# An antibody Fv against an EthD domain protein

Our starting design is an antibody Fv whose light chain rests against a largely helical patch of an EthD domain-containing protein from Sphingomonadaceae.

Target: MTVTVITLLKRRQGMSPQDFRAYYEGNHRKIGEAVLSGYATRYVRRYLTPMDGIDEPFDFDVVMEIDFPDEPTRDACFAALGDPQTLAMIVEDEEKLFDRSRIRTFTVTESASVMAR

Starting design: VH: EVQLQESGPSLVKPSQTLSLTCSVTGDSITNGSWSWIRKFPGNKLEYMGYINDEGDTDYHPSLKSRISITRDTSKNQYYLQLNSVTTEDTATYYCASENEFVWGAGTTVTVSS VL: DIVLTQSPATLSVTPGDSVSLSCRASQSIFMLLHWYQQKSHESPRLLIKYAKTLQSGIPSRFSGSGSGTDFTLSINSVETEDFGMYFCQQSKENIHTFGGGTKLEIK

Co-folded model of the target and the binder:
């Protein structure tokens, strides 16, 4: 059964949504792919647009999803991210696009409805 | 499995335009980025440029003035056009999937009068 | 431009020897380095992506190490099928660059 981790992310102050997406997809994504390689089965950035068109300060800009094949693989991945050199480089790049005080990471328990055809 | 195959002329005269086609099967060219790479005599590899999932391109700085990469999503093909070729453009040309790290078989193009 | 320097240019070995191939980047590329093998008349085959991740179907005698600027491809107990060209590639920049290659040949 797939194991999912969700991270909520806010762009740093002074960054437009357009510049944020450009930096994330052009730069930070590559770091993410490298550090998740060998562990994750899926790495997704979902960019959020408020349906009411109102950009609230408390809103997040991205829901990021990482899927793993099992909990041991997830735990091994996060342990590897704890390597001081790896962590320092990740944090340095995160400061370029995220408000790091707002990074929130969650494990997920899913309950799904079966929808009629 | 994604597969790529290059096609086009094996001989082109100096000052002409080199045109190559990459035919892709096993994936849509609207998924991820697709590139052209060439290998010169002497085993030097040069990344020429790519076309991304939105159809945007970027090119090696030395080629920008004479290179074009385009695509036809209905045929699942993308193309290389290199203008004003010289003998220095003699190489084996590969197309490649950026997401899968898979290369085509390569096609050797000789630029000679 | 990020320059990748591979050494040695040629490595002559007997099957059963263990070898290390070097790739050095002109600036830090984190782990955004990939290793390819190319045999005569074949297209390049990916061996290792992101410095260390061995690809499916590649024998476990191959391994990669390094980060930043200094990277190594190791082959434990070279087999006759391993002879050929080896290239490193960086993907930190969208316009990638390759090393000059190392030829692994039989002694």

Numbering runs sequentially along each chain. Light-chain Phe30 lies against a hydrophobic patch, while neighboring loop residues meet target Lys30, Glu33 and Ser37. All structures and binding effects here are model predictions, and experiments might disagree. We compare each design with the best so far, the reference.

## Light-chain phenylalanine 30 to isoleucine, leucine 32 to serine, tyrosine 50 to phenylalanine

Phe30 covers target Ile31, Val35 and Met89, and Leu32 leans on target Lys30. Tyr50 hydrogen-bonds to target Glu33 and touches Ala34 and Ser37. The model says these changes greatly weaken the interface. No reliable pose emerges, so we cannot apportion blame.

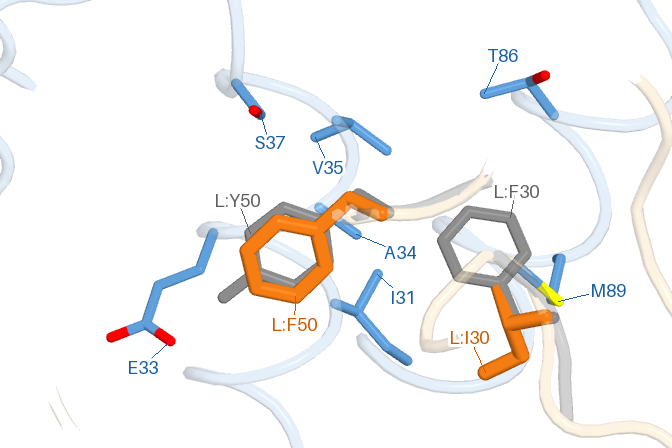
Light-chain Ile30 and Phe50, overlaid on the earlier pose near target Val35 and Glu33, with old side chains gray, new ones orange and target residues blue. Here and below, any dashes link polar atoms that lie close in one sampled model; only those that persist from model to model count as bonds in the text.

## Light-chain phenylalanine 30 to methionine, leucine 32 to aspartate

Both original residues make nonpolar contacts, Leu32 with target Lys30. Predicted affinity is far below the reference, and placement is uncertain. An aspartate near a lysine sounds attractive, but it may sacrifice useful packing.

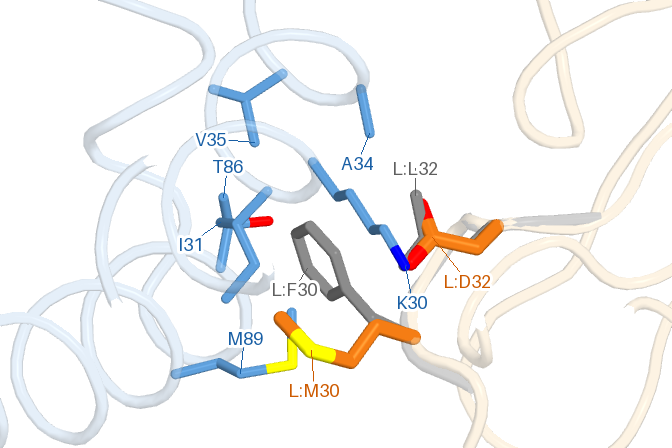
Light-chain Met30 and Asp32, overlaid on the earlier pose near target Lys30 and Val35.

## Light-chain leucine 32 to methionine, lysine 49 to serine, lysine 92 to glutamine

Leu32 and the backbone of Lys92 contact target Lys30, while framework Lys49 grazes target Ser37. Predicted binding drops sharply, leaving no dependable contacts to explain why.

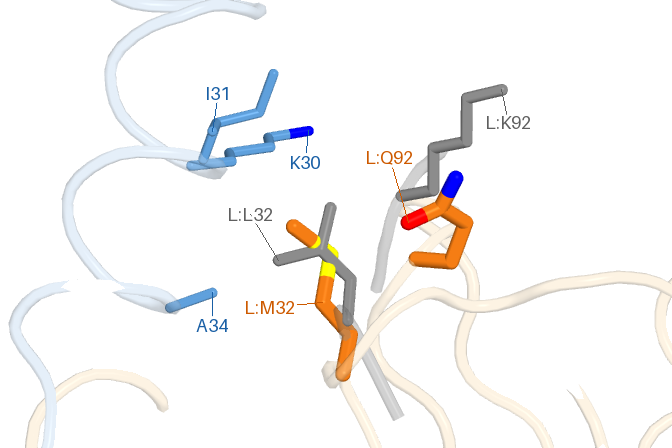
Light-chain Met32 and Gln92 with target Lys30, Ile31 and Ala34.

## Light-chain phenylalanine 30 to asparagine, lysine 49 to arginine

Phe30 fills the hydrophobic patch, and Lys49 is peripheral. The model predicts a much weaker interface and cannot settle on a pose. A polar amide probably suits that patch poorly, though arginine may contribute.

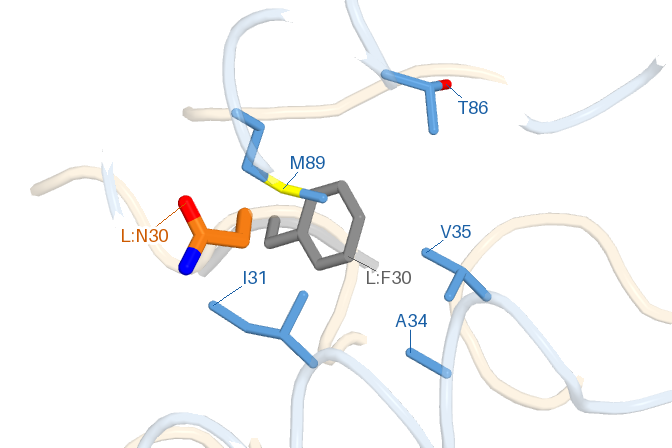
Light-chain Asn30 with target Ile31, Val35 and Met89.

## Light-chain phenylalanine 30 to methionine

Now only the ring against target Ile31, Val35 and Met89 changes. Computed affinity is lower, again without a trustworthy pose. Methionine is hydrophobic too, so the ring's broad, rigid shape may matter.

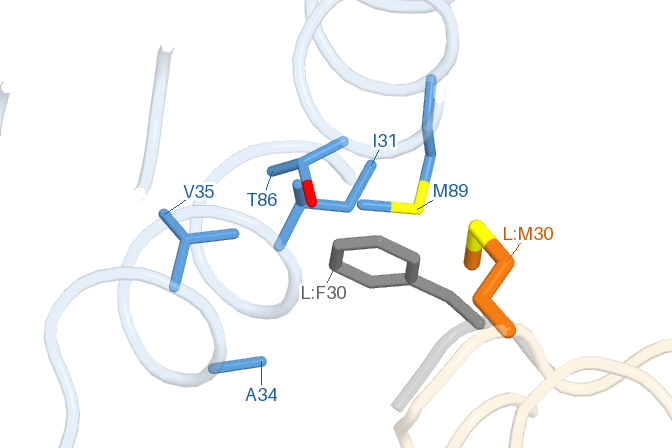
Light-chain Met30 with target Ile31, Val35 and Met89.

## Light-chain phenylalanine 30 to isoleucine, lysine 92 to tyrosine

Phe30 holds its patch, and the Lys92 backbone hydrogen-bonds to target Lys30. Modelled binding falls steeply, and docking is unresolved. Isoleucine may lack the ring's reach, but neither change is isolated.

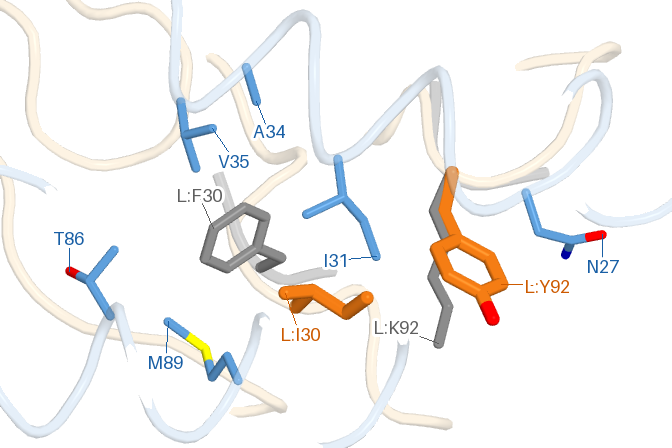
Light-chain Ile30 and Tyr92 with target Asn27, Val35 and Met89.

## Heavy-chain glutamate 98 to aspartate and glutamate 100 to asparagine, light-chain asparagine 94 to threonine

Neither glutamate contacts the target steadily, while Asn94 hydrogen-bonds to target Lys30. The model says this combination strengthens the interface, and it becomes the reference.

The new heavy-chain residues still make no lasting contact, and Thr94 only brushes target Gly26, Asn27 and Lys30. Elsewhere, heavy-chain Asp53 gains a salt bridge to target Arg21. Light-chain Thr53 replaces Tyr50 in packing against target Ser37, and light-chain Lys92 loses its backbone bond. The Fv may have resettled, but no single change earns the credit.

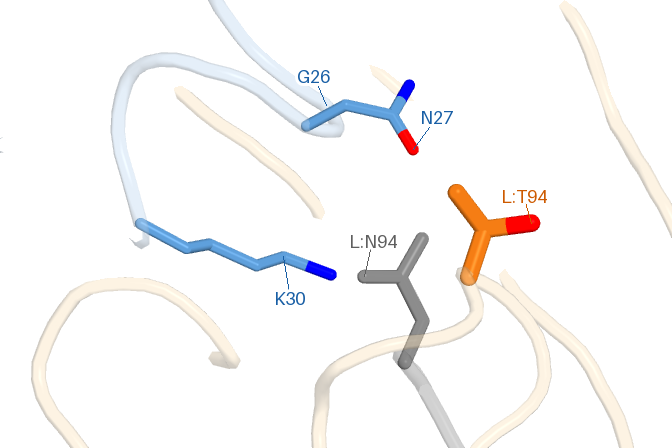
Light-chain Thr94 with target Gly26, Asn27 and Lys30.

## Light-chain serine 91 to aspartate

Ser91 hydrogen-bonds to target Lys30 through its backbone. Predicted affinity is higher, so we carry this change forward. Aspartate keeps that bond and adds packing and a salt bridge with the same lysine. Charge complementarity likely explains the gain.

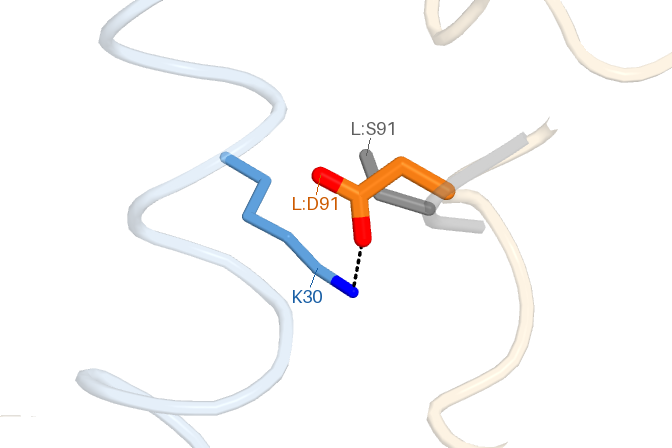
Light-chain Asp91 with target Lys30.

## Light-chain phenylalanine 30 to serine

Phe30 now rests on target Val35, Thr86 and Met89. Expected binding drops. Serine scarcely reaches Met89, and although light-chain Met31 moves against that residue, it apparently cannot replace the ring.

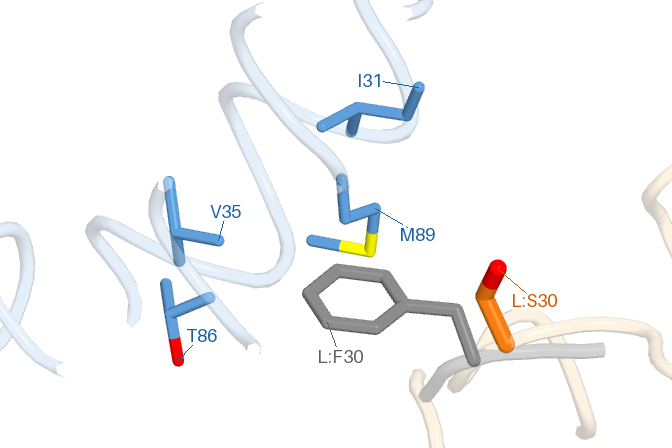
Light-chain Ser30 with target Val35, Thr86 and Met89.

## Heavy-chain asparagine 99 to aspartate, light-chain tyrosine 50 to leucine and threonine 94 to serine

Asn99 grazes target Arg29, Thr94 grazes target Gly26, and Tyr50 bonds to target Glu33 while touching Ala34. The model predicts a greatly weakened interface with no convincing pose. Leucine cannot supply tyrosine's hydrogen bond, making it a plausible suspect.

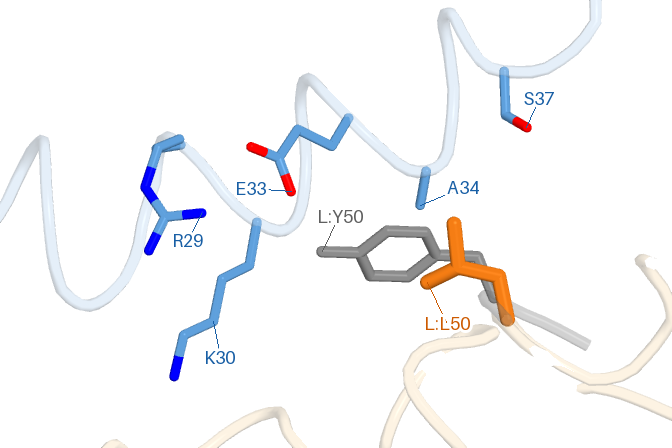
Light-chain Leu50 with target Glu33, Ala34 and Ser37.

## Light-chain phenylalanine 30 to glutamine, tyrosine 50 to leucine, aspartate 91 to tyrosine

These residues hold the hydrophobic patch, target Glu33 and target Lys30, respectively. Computed affinity is far lower, and the pose is doubtful. Losing all three interactions together is probably too costly.

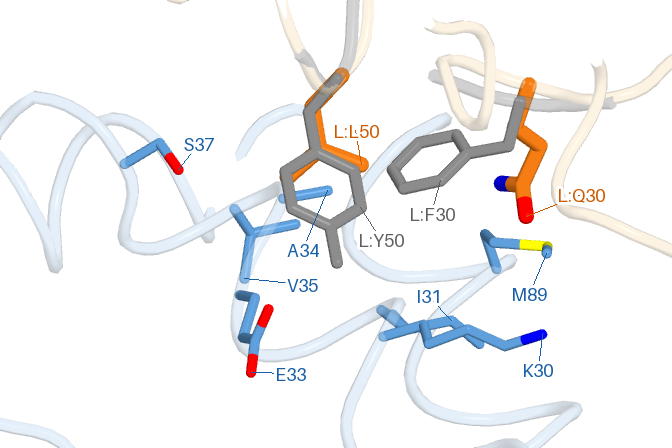
Light-chain Leu50 and Gln30, overlaid on the earlier pose near target Glu33 and Val35.

## Light-chain leucine 32 to phenylalanine, tyrosine 50 to leucine

Leu32 touches target Lys30, and Tyr50 meets target Glu33 and Ala34. Predicted binding plunges, with no reliable placement. A ring at position 32 apparently does not make up for the one removed at 50.

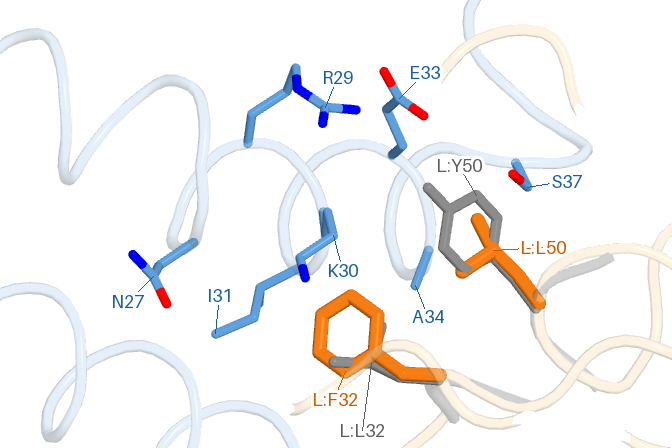
Light-chain Leu50 and Phe32, overlaid on the earlier pose near target Lys30 and Glu33.

## Light-chain tyrosine 50 to tryptophan

Tyr50 offers both ring packing and a hydroxyl for target Glu33. The model says this change weakens the interface. Tryptophan lies against target Glu33, Ala34 and Ser37, but the hydrogen bond disappears, as does light-chain Thr53's packing on Ser37. Small gains elsewhere do not compensate, suggesting that bulk cannot replace the hydroxyl.

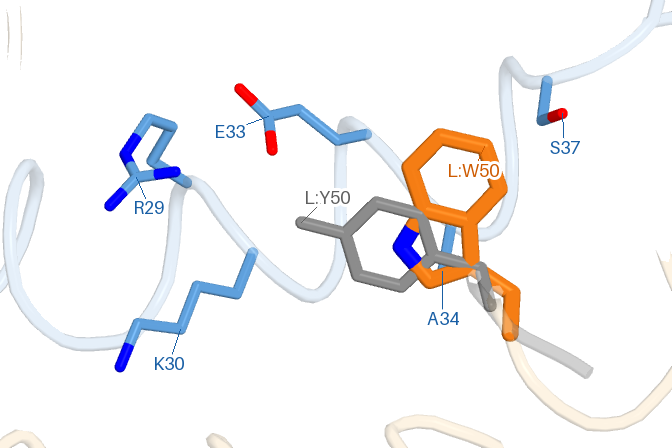
Light-chain Trp50 with target Glu33, Ala34 and Ser37.

## Heavy-chain serine 33 to phenylalanine, glutamate 54 to methionine

Ser33 has no steady contact, and Glu54 just skims target Gln18 and Arg21. Predicted affinity is higher, giving us a new reference.

Phe33 settles on target Glu25 and Gly26, Met54 on target Arg21 and Ala22, and light-chain Thr94 now rests on Gly26. Glycine and alanine leave a helix surface accessible, so larger nonpolar side chains plausibly bury more of it. We cannot separate the two contributions.

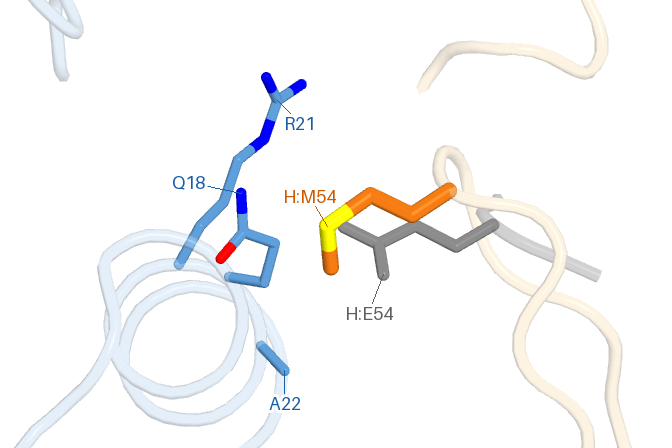
Heavy-chain Met54 with target Gln18, Arg21 and Ala22.

## Heavy-chain asparagine 31 to serine

Asn31 makes no persistent target contact. Modelled binding stays level, and we keep the reference. Serine makes none either, which probably explains the indifference.

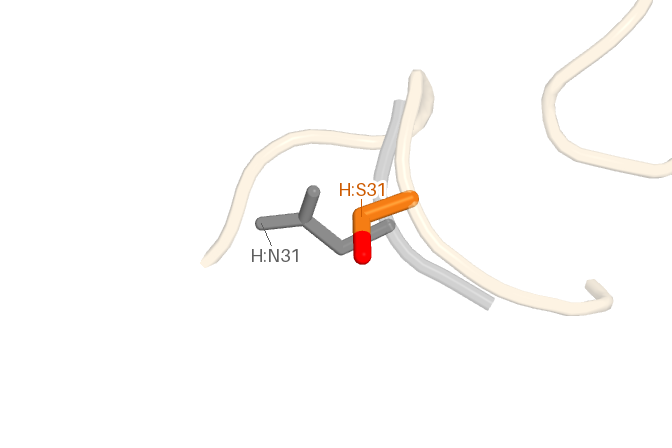
Heavy-chain Ser31, with no target residue close enough to draw.

## Light-chain tyrosine 50 to aspartate

Tyr50 now lies against target Lys30, Glu33 and Ala34, still bonding to Glu33. The model predicts a weaker interface. Aspartate retains only the Ala34 contact, although light-chain Lys49 gains a salt bridge to Glu33. Again, losing tyrosine's bond and packing seems costly.

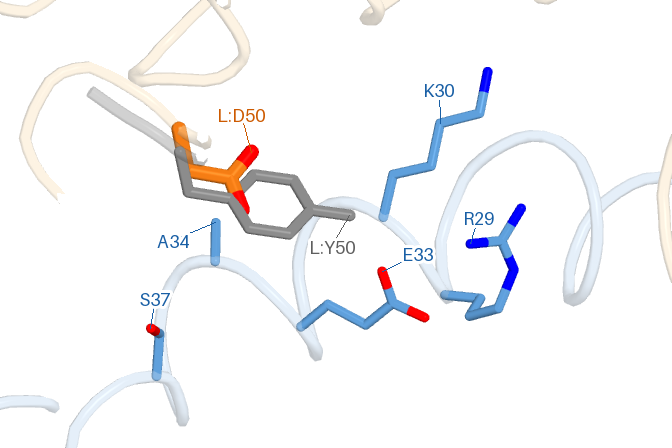
Light-chain Asp50 with target Lys30, Glu33 and Ala34.

## Heavy-chain phenylalanine 33 to tyrosine, light-chain lysine 92 to arginine

Phe33 covers target Glu25 and Gly26, while Lys92 brushes target Asn27 and Lys30. Computed affinity is similar, so the reference stands. Tyrosine preserves the packing. Arginine forms a salt bridge with target Asp93 but approaches the like-charged target Lys96, and light-chain Asp91 loses its salt bridge. These effects may cancel.

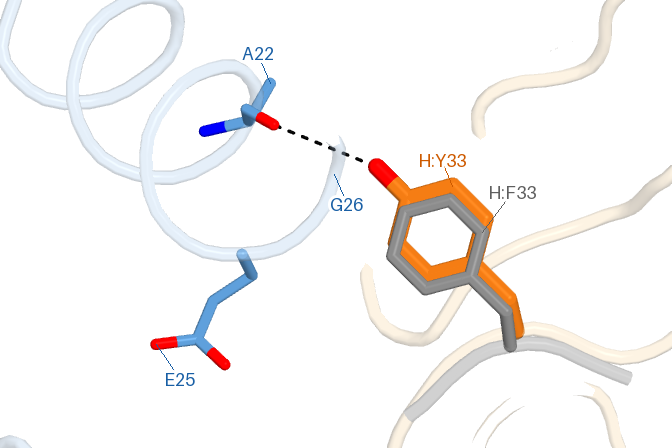
Heavy-chain Tyr33 with target Ala22, Glu25 and Gly26.

## Heavy-chain aspartate 56 to asparagine, light-chain threonine 94 to serine

Asp56 grazes target Ala22, and Thr94 rests on target Gly26. Predicted binding holds about level, and the reference stays. Neither replacement keeps a steady contact, suggesting both contacts are minor.

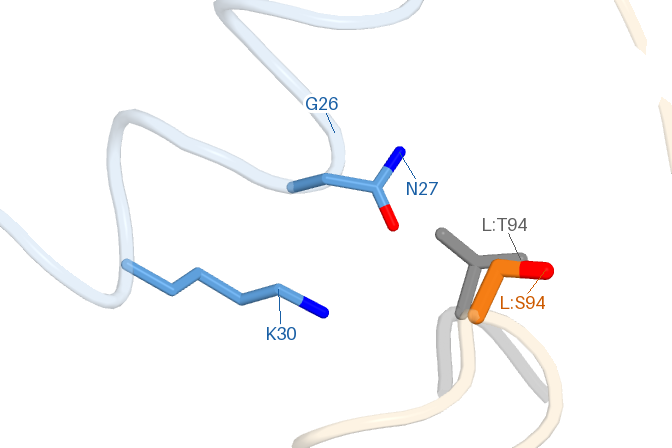
Light-chain Ser94 with target Gly26, Asn27 and Lys30.

## The design and its target

The best design carries heavy-chain Phe33, Met54, Asp98 and Asn100 with light-chain Asp91 and Thr94. Its predicted binding is far better than the start's, with moderate confidence in the interface.

Final design: VH: EVQLQESGPSLVKPSQTLSLTCSVTGDSITNGFWSWIRKFPGNKLEYMGYINDMGDTDYHPSLKSRISITRDTSKNQYYLQLNSVTTEDTATYYCASDNNFVWGAGTTVTVSS VL: DIVLTQSPATLSVTPGDSVSLSCRASQSIFMLLHWYQQKSHESPRLLIKYAKTLQSGIPSRFSGSGSGTDFTLSINSVETEDFGMYFCQQDKETIHTFGGGTKLEIK

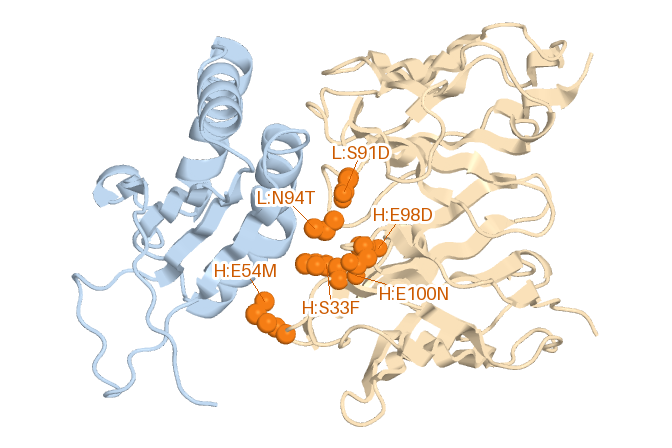
The final complex, with the target pale blue, the binder pale orange and changed side chains as orange spheres.

So what does this target want? On the light chain, the predictions favor phenylalanine at 30 over target Val35, Thr86 and Met89, tyrosine at 50 bonding to target Glu33, and aspartate at 91 paired with target Lys30. Light-chain Leu32 on target Lys30 and Ile31 looks worth keeping, though it never changes alone, and light-chain Thr53 adds contact with target Ser37.

On the heavy chain, they favor an aromatic ring at 33 together with methionine at 54, covering the helix from target Arg21 to Gly26, while Asp53 pairs with Arg21. Heavy-chain 31 and 56 and light-chain 94 appear to tolerate conservative changes. The predictions argue against shrinking light-chain Phe30, replacing light-chain Tyr50 even with another ring, or adding a salt bridge at the cost of an existing one.